Q: The target is the pilotin OutS from Dickeya dadantii: CQTPAPVKNTASRSAASVPANEQISQLASLVAASKYLRVQCERSDLPDDGTILKTAVNVAVQKGWDTGRYQSLPQLSENLYQGLLKDGTPKATQCSSFNRTMTPFLDAMRTVR

The starting antibody Fv is: VH: QVQLQESGPGLVKPSETLSLTCTVSGFSYELYEEHWVRQAPGKGLEWLGVIMHVFGPHYNTPFTSRLTISVDTSKNQFSLKLSSVTAADTAVYYCARLFLPSHFHWGQGTLVTVSS VL: EIVLTQSPDFQSVTPKEKVTITCRASQSVGEALHWYQQKPDQSPKLLIKHASQSVSGIPSRFSGSGSGTDFTLTINSLEAEDAATYYCQQDFTWPFTFGQGTKLEIK

The predicted pose of the binder on its target:
Amino acid sequence: CQTPAPVKNTASRSAASVPANEQISQLASLVAASKYLRVQCERSDLPDDGTILKTAVNVAVQKGWDTGRYQSLPQLSENLYQGLLKDGTPKATQCSSFNRTMTPFLDAMRTVR
Amino acid sequence: QVQLQESGPGLVKPSETLSLTCTVSGFSYELYEEHWVRQAPGKGLEWLGVIMHVFGPHYNTPFTSRLTISVDTSKNQFSLKLSSVTAADTAVYYCARLFLPSHFHWGQGTLVTVSS
Amino acid sequence: EIVLTQSPDFQSVTPKEKVTITCRASQSVGEALHWYQQKPDQSPKLLIKHASQSVSGIPSRFSGSGSGTDFTLTINSLEAEDAATYYCQQDFTWPFTFGQGTKLEIK
């Protein structure tokens, strides 16, 4: 920093951001949907929760996202999964929709195992 | 509570590139996909393609050589570019978000006219 | 790609009558079939999701039935405000497709 202004500290503080929250929200939703596929749709070929979370983080790294802010990801993922259990959409419909949409993420999990 | 709004030029010359932006406001924890749909005057609805924020786009087959759909997460925006347009591309263009597993949330639509 | 064929293309109807619109899919879409209403200069409005499920804020005179390849939208006791074009739409697989539309007019 060229001046004694609190530029370093100000820049740090101003970096708290809506983009990071949206990244975490979407990754958490992918993790929740994957768990739903494994547990509720009986996709026993899918890995454990830890591998699913690792896959989500790896995808974020490939996108160039700053994963140092993802401390809330595991808990948010579990909360969203519990929300899916209470959703009024028929289970067969949820399973079909997630199987269609999640294919690229599920493929990424297989390479991480 | 999520709202989508299309923006971009209403008039595009033949052979040029049609470019539209969809601005999304509101926040949702639901898993979602971003879609473009169009409707030529007096005609039905035609699905153009989708972008999955994390994985990239998938295009309807007739558009694979001309269509680009992209996302700018930092601006809560996604966009459409359709190259080499002709009068046949005159339509109302809708952006939409599909909240999985169940429903589209549509923008207002914007008319794009391709004309000299 | 899955082709959705609606019948009829156009219908002129009297208020208070029952209206039935059909949608036939070229291959099974399970229950991943949705019905939309569109009025001039407006975006499509969801009426029925997943073949037969009600949507909050939609009058109860609208109902849907079917699965697989044959689907029906029913309007019990048509009202003047129901004059619009109706589309079925499948999201079972990409590309998503729409029926060609059914235009309802009031006599």
């Amino acid at each position: 920093c060229q001046t004694p202004a609190p530029v370093k500290n100000t820049a740090s503080r101003s970096a708290a951001s809506v983009p990071a929250n949206e990244q975490i929200s979407q990754l958490a939703s992918l993790v929740a949907a994957s768990k739903y596929l494994r547990v509720q749709c009986e996709r026993s070929d899918l890995p454990d929760d830890g591998t699913i979370l690792k896959t989500a983080v790896n995808v974020a790294v490939q996108k160039g996202w700053d994963t140092g802010r993802y401390q809330s990801l595991p808990q948010l993922s579990e909360n969203l999964y519990q929300g899916l259990l209470k959703d009024g959409t028929p289970k067969a419909t949820q399973c079909s929709s997630f199987n269609r949409t999640m294919t690229p993420f599920l493929d990424a999990m297989r390479t991480v195992r | 509570q999520v709202q989508l709004q299309e923006s971009g030029p209403g008039l595009v010359k033949p052979s040029e590139t049609l470019s539209l932006t969809c601005t999304v406001s509101g926040f949702s924890y639901e898993l979602y996909e971003e879609h473009w749909v169009r409707q030529a005057p007096g005609k039905g609805l035609e699905w153009l393609g989708v972008i999955m924020h994390v994985f990239g786009p998938h295009y309807n087959t007739p558009f694979t050589s001309r269509l680009t759909i992209s996302v700018d997460t930092s601006k809560n925006q996604f966009s459409l570019k359709l190259s080499s347009v002709t009068a046949a591309d005159t339509a109302v263009y809708y952006c939409a978000r599909l909240f999985l597993p169940s429903h589209f949330h549509w923008g207002q639509g914007t008319l794009v006219t391709v004309s000299s | 790609e899955i082709v959705l064929t609606q019948s009829p293309d156009f219908q002129s109807v009297t208020p208070k009558e029952k209206v039935t619109i059909t949608c036939r899919a070229s291959q099974s879409v399970g229950e991943a079939l949705h019905w939309y209403q569109q009025k001039p200069d407006q975006s499509p409005k969801l009426l029925i999701k997943h073949a037969s499920q009600s949507v909050s804020g939609i009058p109860s005179r609208f109902s849907g039935s079917g699965s697989g390849t044959d689907f029906t939208l029913t309007i019990n006791s048509l009202e003047a405000e129901d004059a619009a074009t109706y589309y079925c739409q499948q999201d079972f697989t990409w590309p998503f497709t729409f029926g060609q539309g059914t235009k309802l007019e009031i006599k």

Where do they meet?

A: On a largely helical surface including OutS Gln26, Leu30, Arg100 and Thr101. Target residues go unprefixed, while H: and L: mark the antibody's heavy and light chains, each numbered sequentially. Every structure and binding effect here is computed rather than measured.

Q: Does H:E30P with H:F104Y and L:W94Y give better affinity than the start?

A: H:Glu30 makes a backbone hydrogen bond with Gln26, L:Trp94 grazes Arg100, and H:Phe104 has no stable contact. Yes, predicted affinity is far better, making this mutant the incumbent. H:Pro30 rests against Ser25, Ser29 and Leu80, and L:Tyr94 against Arg100, while H:Tyr104 stays uninvolved. Proline may stiffen CDR-H1, but no mutation can take sole credit.

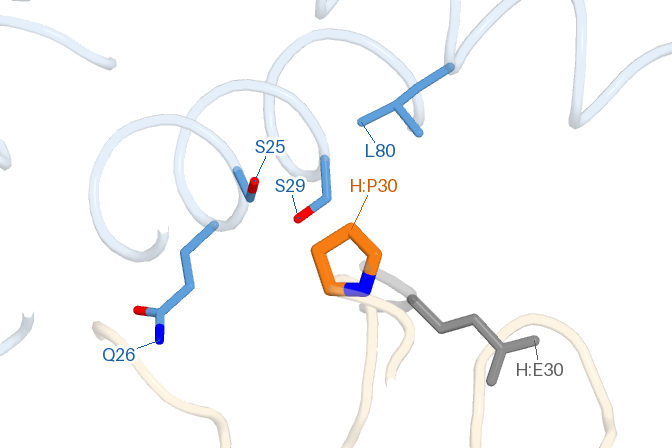
H:E30P beside Ser25, Gln26, Ser29 and Leu80, with the old side chain gray, the new orange and the target blue. Each close-up shows one of several predicted models, with close polar atoms joined by dashes; some don't hold up in repeat predictions, and the text doesn't count them.

Q: Is binding preserved with H:M52I and H:L100I?

A: H:Met52 touches Leu30, Thr101 and Met102; H:Leu100 touches Phe98 and Thr101. No, predicted binding is greatly reduced. H:Ile100 keeps both partners, but H:Ile52 only skims Thr101 and the antibody shifts. Branched isoleucine may lack methionine's flexible reach.

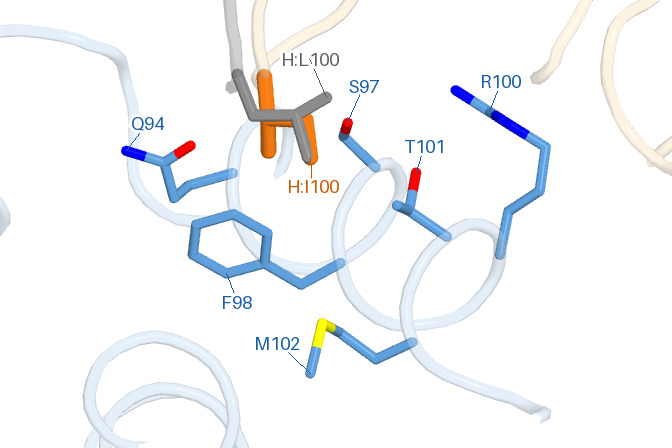
H:L100I near Phe98 and Thr101.

Q: True or false: H:S28T, L:G30E and L:A32M together would boost affinity.

A: Of the original residues, only L:Ala32 makes even light contact, at Ser96. False; predicted affinity goes down. L:Glu30 hydrogen-bonds to Ser96 and L:Met32 meets Ser96 and Ser97, but CDR-H1 loses packing against Ser25, Leu80 and Phe98, which may outweigh the gains.

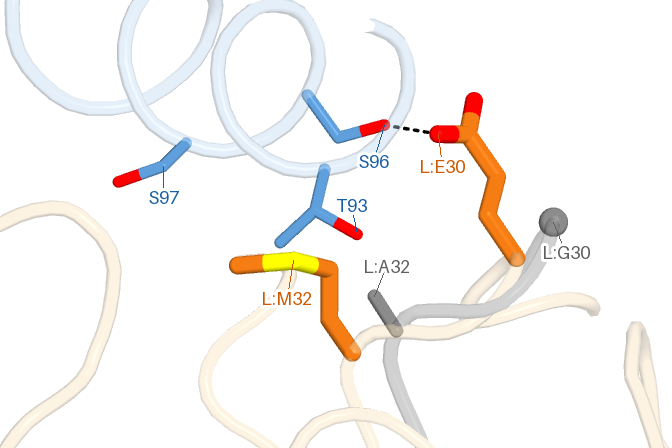
L:A32M and L:G30E near Thr93, Ser96 and Ser97.

Q: I only have budget for mutants that improve binding. Does H:H53V with L:Y94N qualify?

A: H:His53 hydrogen-bonds to Gln26, and L:Tyr94 lies against Arg100. It doesn't; predicted binding is flat. H:Val53 finds Val18 and a backbone hydrogen bond with Arg13, while the smaller L:Asn94 hardly reaches Arg100. Gains and losses may cancel.

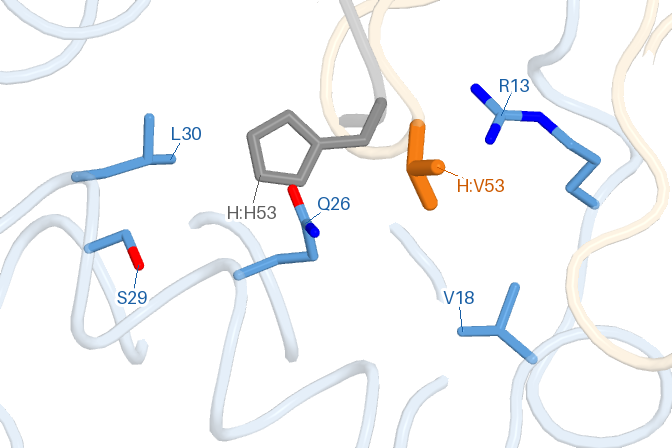
H:H53V near Arg13, Val18 and Gln26.

Q: What is the expected outcome of L:F92L relative to the incumbent?

A: L:Phe92 brushes Ser96 and Arg100. Binding is likely much impaired. Leucine brushes the same pair, so local contacts don't explain it. Elsewhere H:Glu33 loses its hold on Thr101, which may contribute.

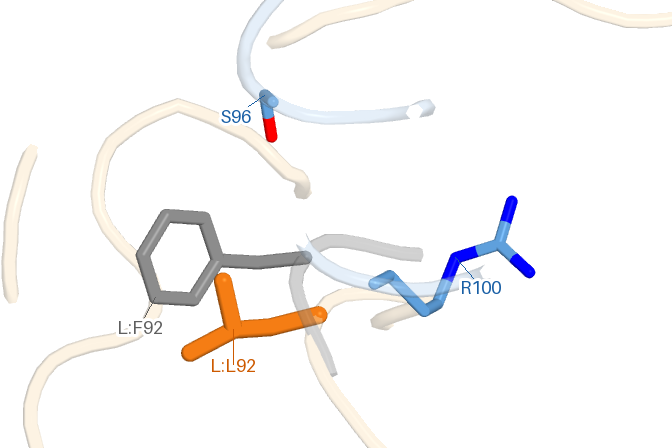
L:F92L beside Ser96 and Arg100.

Q: Predict the consequence of H:E33L with H:H53K for target engagement.

A: H:Glu33 forms a salt bridge with Arg100 and hydrogen-bonds to Thr101; H:His53 bonds to Gln26. Probably far weaker engagement. No reliable binding arrangement emerges. Removing Arg100's charge partner is a plausible cause, though the lysine could share the blame.

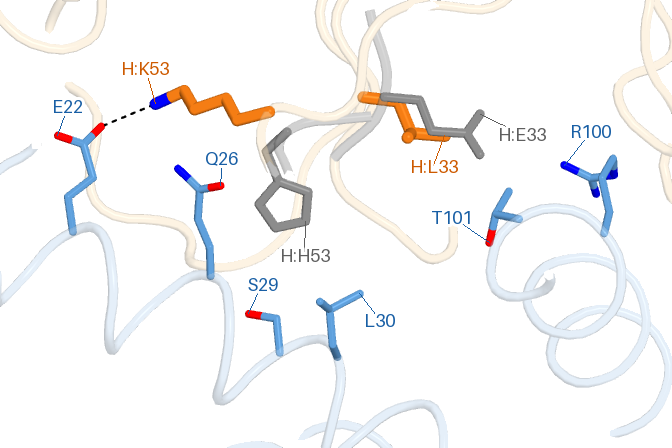
H:H53K and H:E33L with Gln26, Arg100 and Thr101.

Q: Does combining H:M52I, H:F55L and L:A32M give better affinity?

A: H:Met52 spans Leu30, Thr101 and Met102; H:Phe55 covers Leu30, Pro104 and Phe105; L:Ala32 grazes Ser96. No, predicted affinity is about equal. H:Ile52 retains only Thr101, H:Leu55 meets Leu30, Thr101, Met102 and Phe105, and L:Met32 reaches Thr93, Ser96 and Ser97. The added packing may offset the loss of H:Met52.

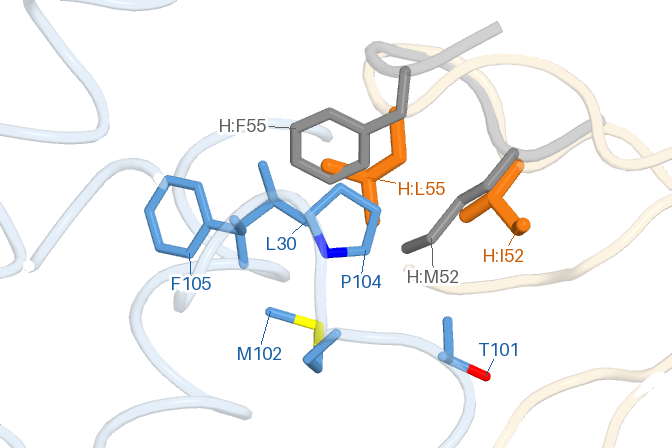
H:F55L and H:M52I near Leu30, Thr101, Met102 and Phe105.

Q: Is binding preserved with H:F55L alone?

A: The phenylalanine contacts Leu30, Pro104 and Phe105. Yes, it is essentially preserved in the prediction. The antibody shifts and leucine gives up Pro104 but keeps Leu30 and Phe105, suggesting this hydrophobic patch doesn't require an aromatic partner.

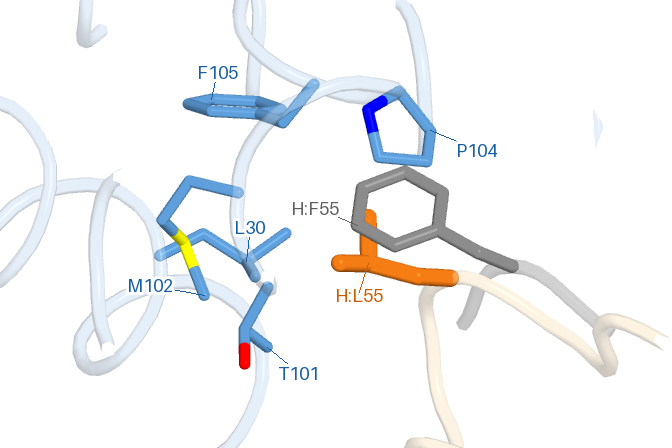
H:F55L beside Leu30, Pro104 and Phe105.

Q: True or false: H:H53T with H:L98E would boost affinity.

A: H:His53 bonds to Gln26, and H:Leu98 just reaches Arg100. False; predicted affinity drops sharply. H:Thr53 keeps that bond and touches Arg13, while H:Glu98 forms a salt bridge with Arg100. However, the antibody moves and CDR-H1 loses packing. The new charge may cost more to bury than its bridge repays.

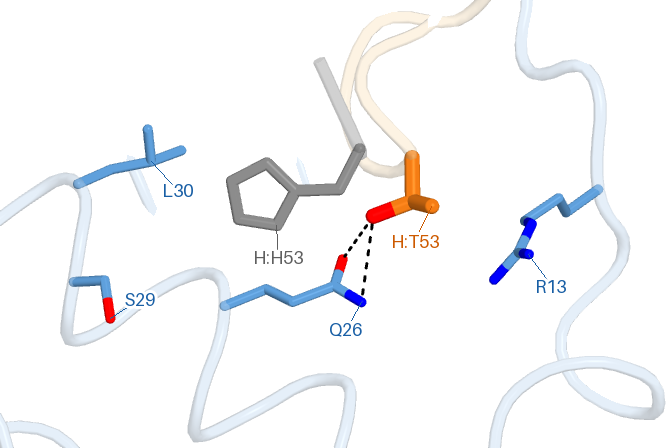
H:H53T near Arg13 and Gln26.

Q: Does H:F55L with L:A32M qualify for my budget?

A: H:Phe55 sits against Leu30, Pro104 and Phe105, while L:Ala32 skims Ser96. It qualifies; predicted binding goes up, and this becomes the incumbent. H:Leu55 holds Leu30 and Phe105, and L:Met32 stretches across Thr93, Ser96 and Ser97. Since H:F55L alone is neutral, methionine's longer reach probably supplies the gain, at least in this pairing.

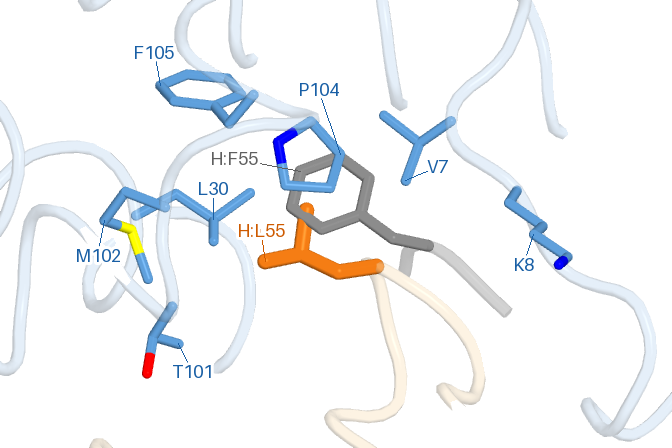
H:F55L near Leu30, Met102 and Phe105.

Q: Report the expected outcome of H:H53P with H:P57A against this incumbent.

A: H:His53 now leans on Gln26, and H:Pro57 grazes Thr10. Likely comparable. H:Pro53 still meets Gln26, and H:Ala57 has no lasting contact, so neither original side chain seems essential.

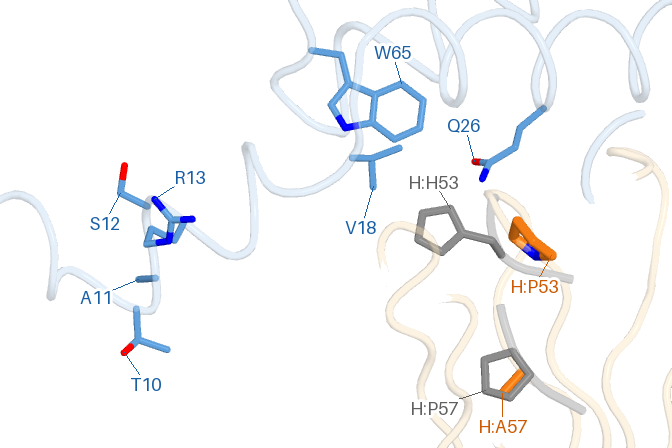
H:H53P and H:P57A with Thr10 and Gln26.

Q: What would H:H53T alone do to engagement?

A: The histidine rests against Gln26. Probably no change in engagement. Threonine hydrogen-bonds to Gln26, touches Pro4 and pairs backbone to backbone with Ala5. Contacts so near the target's N-terminus may be too mobile to add much.

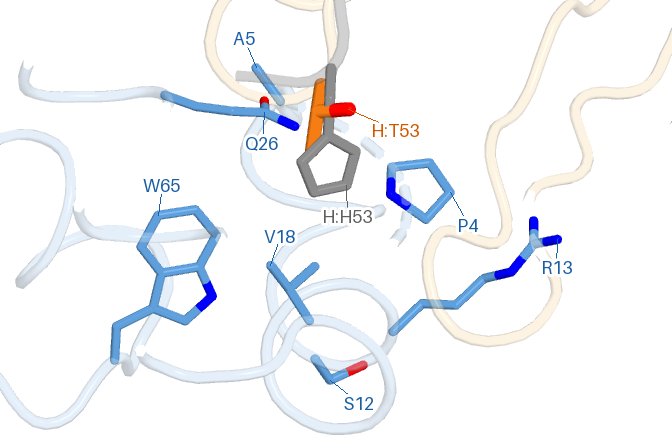
H:H53T near Pro4, Ala5 and Gln26.

Q: Do H:P30T, H:E33Y and H:V54Y together give better affinity?

A: H:Pro30 contacts Ser25, Ser29 and Leu80; H:Glu33 holds Arg100 and Thr101; H:Val54 touches Gln26, Leu30 and Lys63. No, predicted affinity is far poorer, and the antibody cannot be placed with confidence. Losing the salt bridge is again a suspect, as are bulky tyrosines and the missing proline.

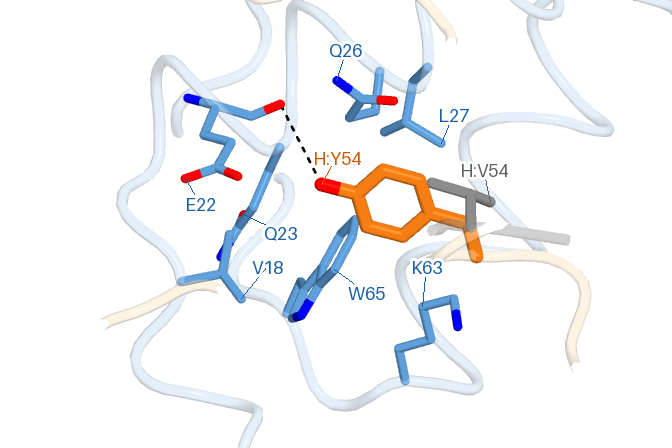
H:V54Y near Gln26, Lys63 and Trp65.

Q: Is binding preserved if L:F92L goes into the current incumbent?

A: Here L:Phe92 lies against Ser96. Predicted binding is preserved and slightly improved, so this mutant takes over. Leucine only brushes Ser96 and Arg100, which doesn't explain the gain. The same mutation is strongly unfavorable before H:F55L and L:A32M; perhaps L:Met32, also beside Ser96, changes what fits.

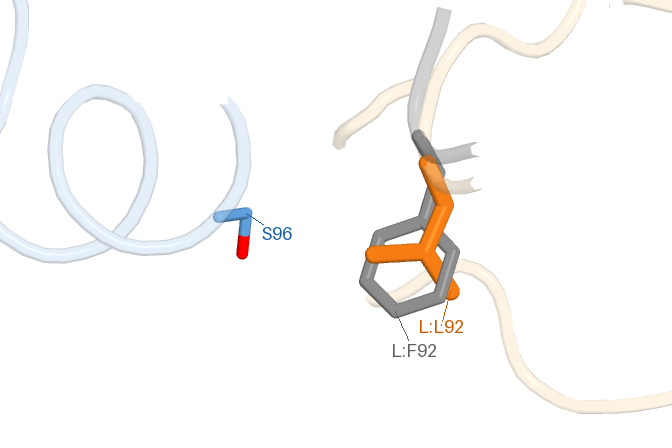
L:F92L beside Ser96.

Q: True or false: H:M52I with H:P57A would boost affinity.

A: H:Met52 touches Leu30, Thr101 and Met102, while H:Pro57 has no stable partner. False; predicted affinity goes down. H:Ile52 keeps only Thr101, H:Ala57 stays uninvolved, and H:Leu31 loses Leu84 and Phe98. Isoleucine's shorter reach is again the likely problem.

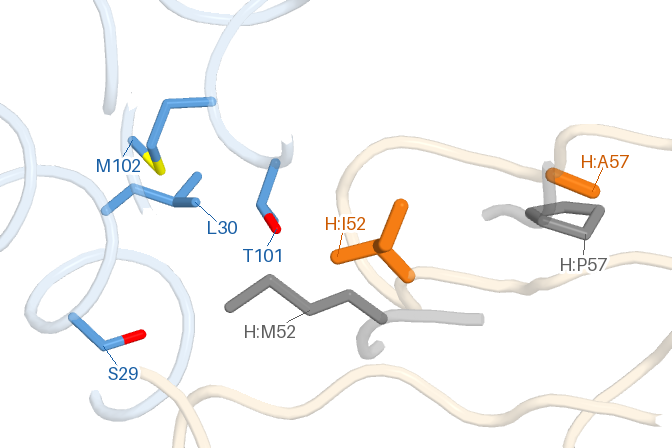
H:M52I and H:P57A with Leu30, Thr101 and Met102.

Q: Which design comes out best?

A: The one carrying H:E30P, H:F55L, H:F104Y, L:A32M, L:F92L and L:W94Y. It has a confidently modelled interface and is predicted to bind far better than the start: VH: QVQLQESGPGLVKPSETLSLTCTVSGFSYPLYEEHWVRQAPGKGLEWLGVIMHVLGPHYNTPFTSRLTISVDTSKNQFSLKLSSVTAADTAVYYCARLFLPSHYHWGQGTLVTVSS VL: EIVLTQSPDFQSVTPKEKVTITCRASQSVGEMLHWYQQKPDQSPKLLIKHASQSVSGIPSRFSGSGSGTDFTLTINSLEAEDAATYYCQQDLTYPFTFGQGTKLEIK

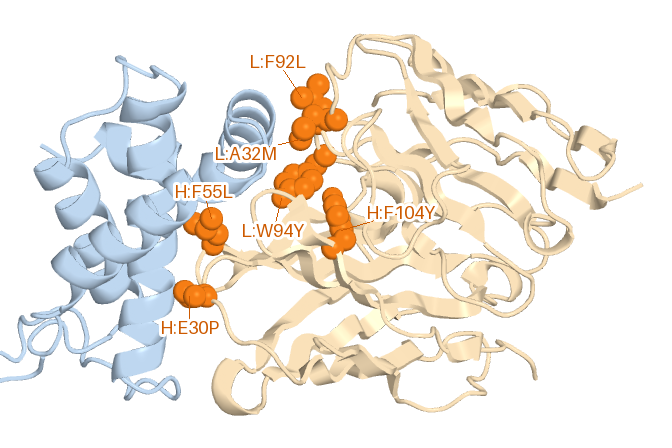
The final complex, with OutS pale blue, the antibody pale orange and side chains that differ from the start as orange spheres.

Q: What does OutS want from a binder?

A: The predictions favor an acidic side chain at H:33 pairing with Arg100 and Thr101, with aromatic L:Tyr94 and L:Phe96 also against that arginine. Around this polar anchor they favor nonpolar packing: proline at H:30 by Leu80, leucines at H:31 and H:100 by Phe98, flexible methionine at H:52 reaching Leu30 and Met102, and leucine or phenylalanine at H:55 by Phe105. Methionine at L:32 extends the interface across Thr93, Ser96 and Ser97. H:53 tolerates several side chains, whereas the preference at L:92 depends on the rest of the design.

They disfavor mutants that replace H:Glu33, put isoleucine at H:52 or add an acid at H:98, although those mutations appear only in combinations. Extra hydrogen bonds or salt bridges bring no predicted benefit when CDR-H1 packing is lost in exchange.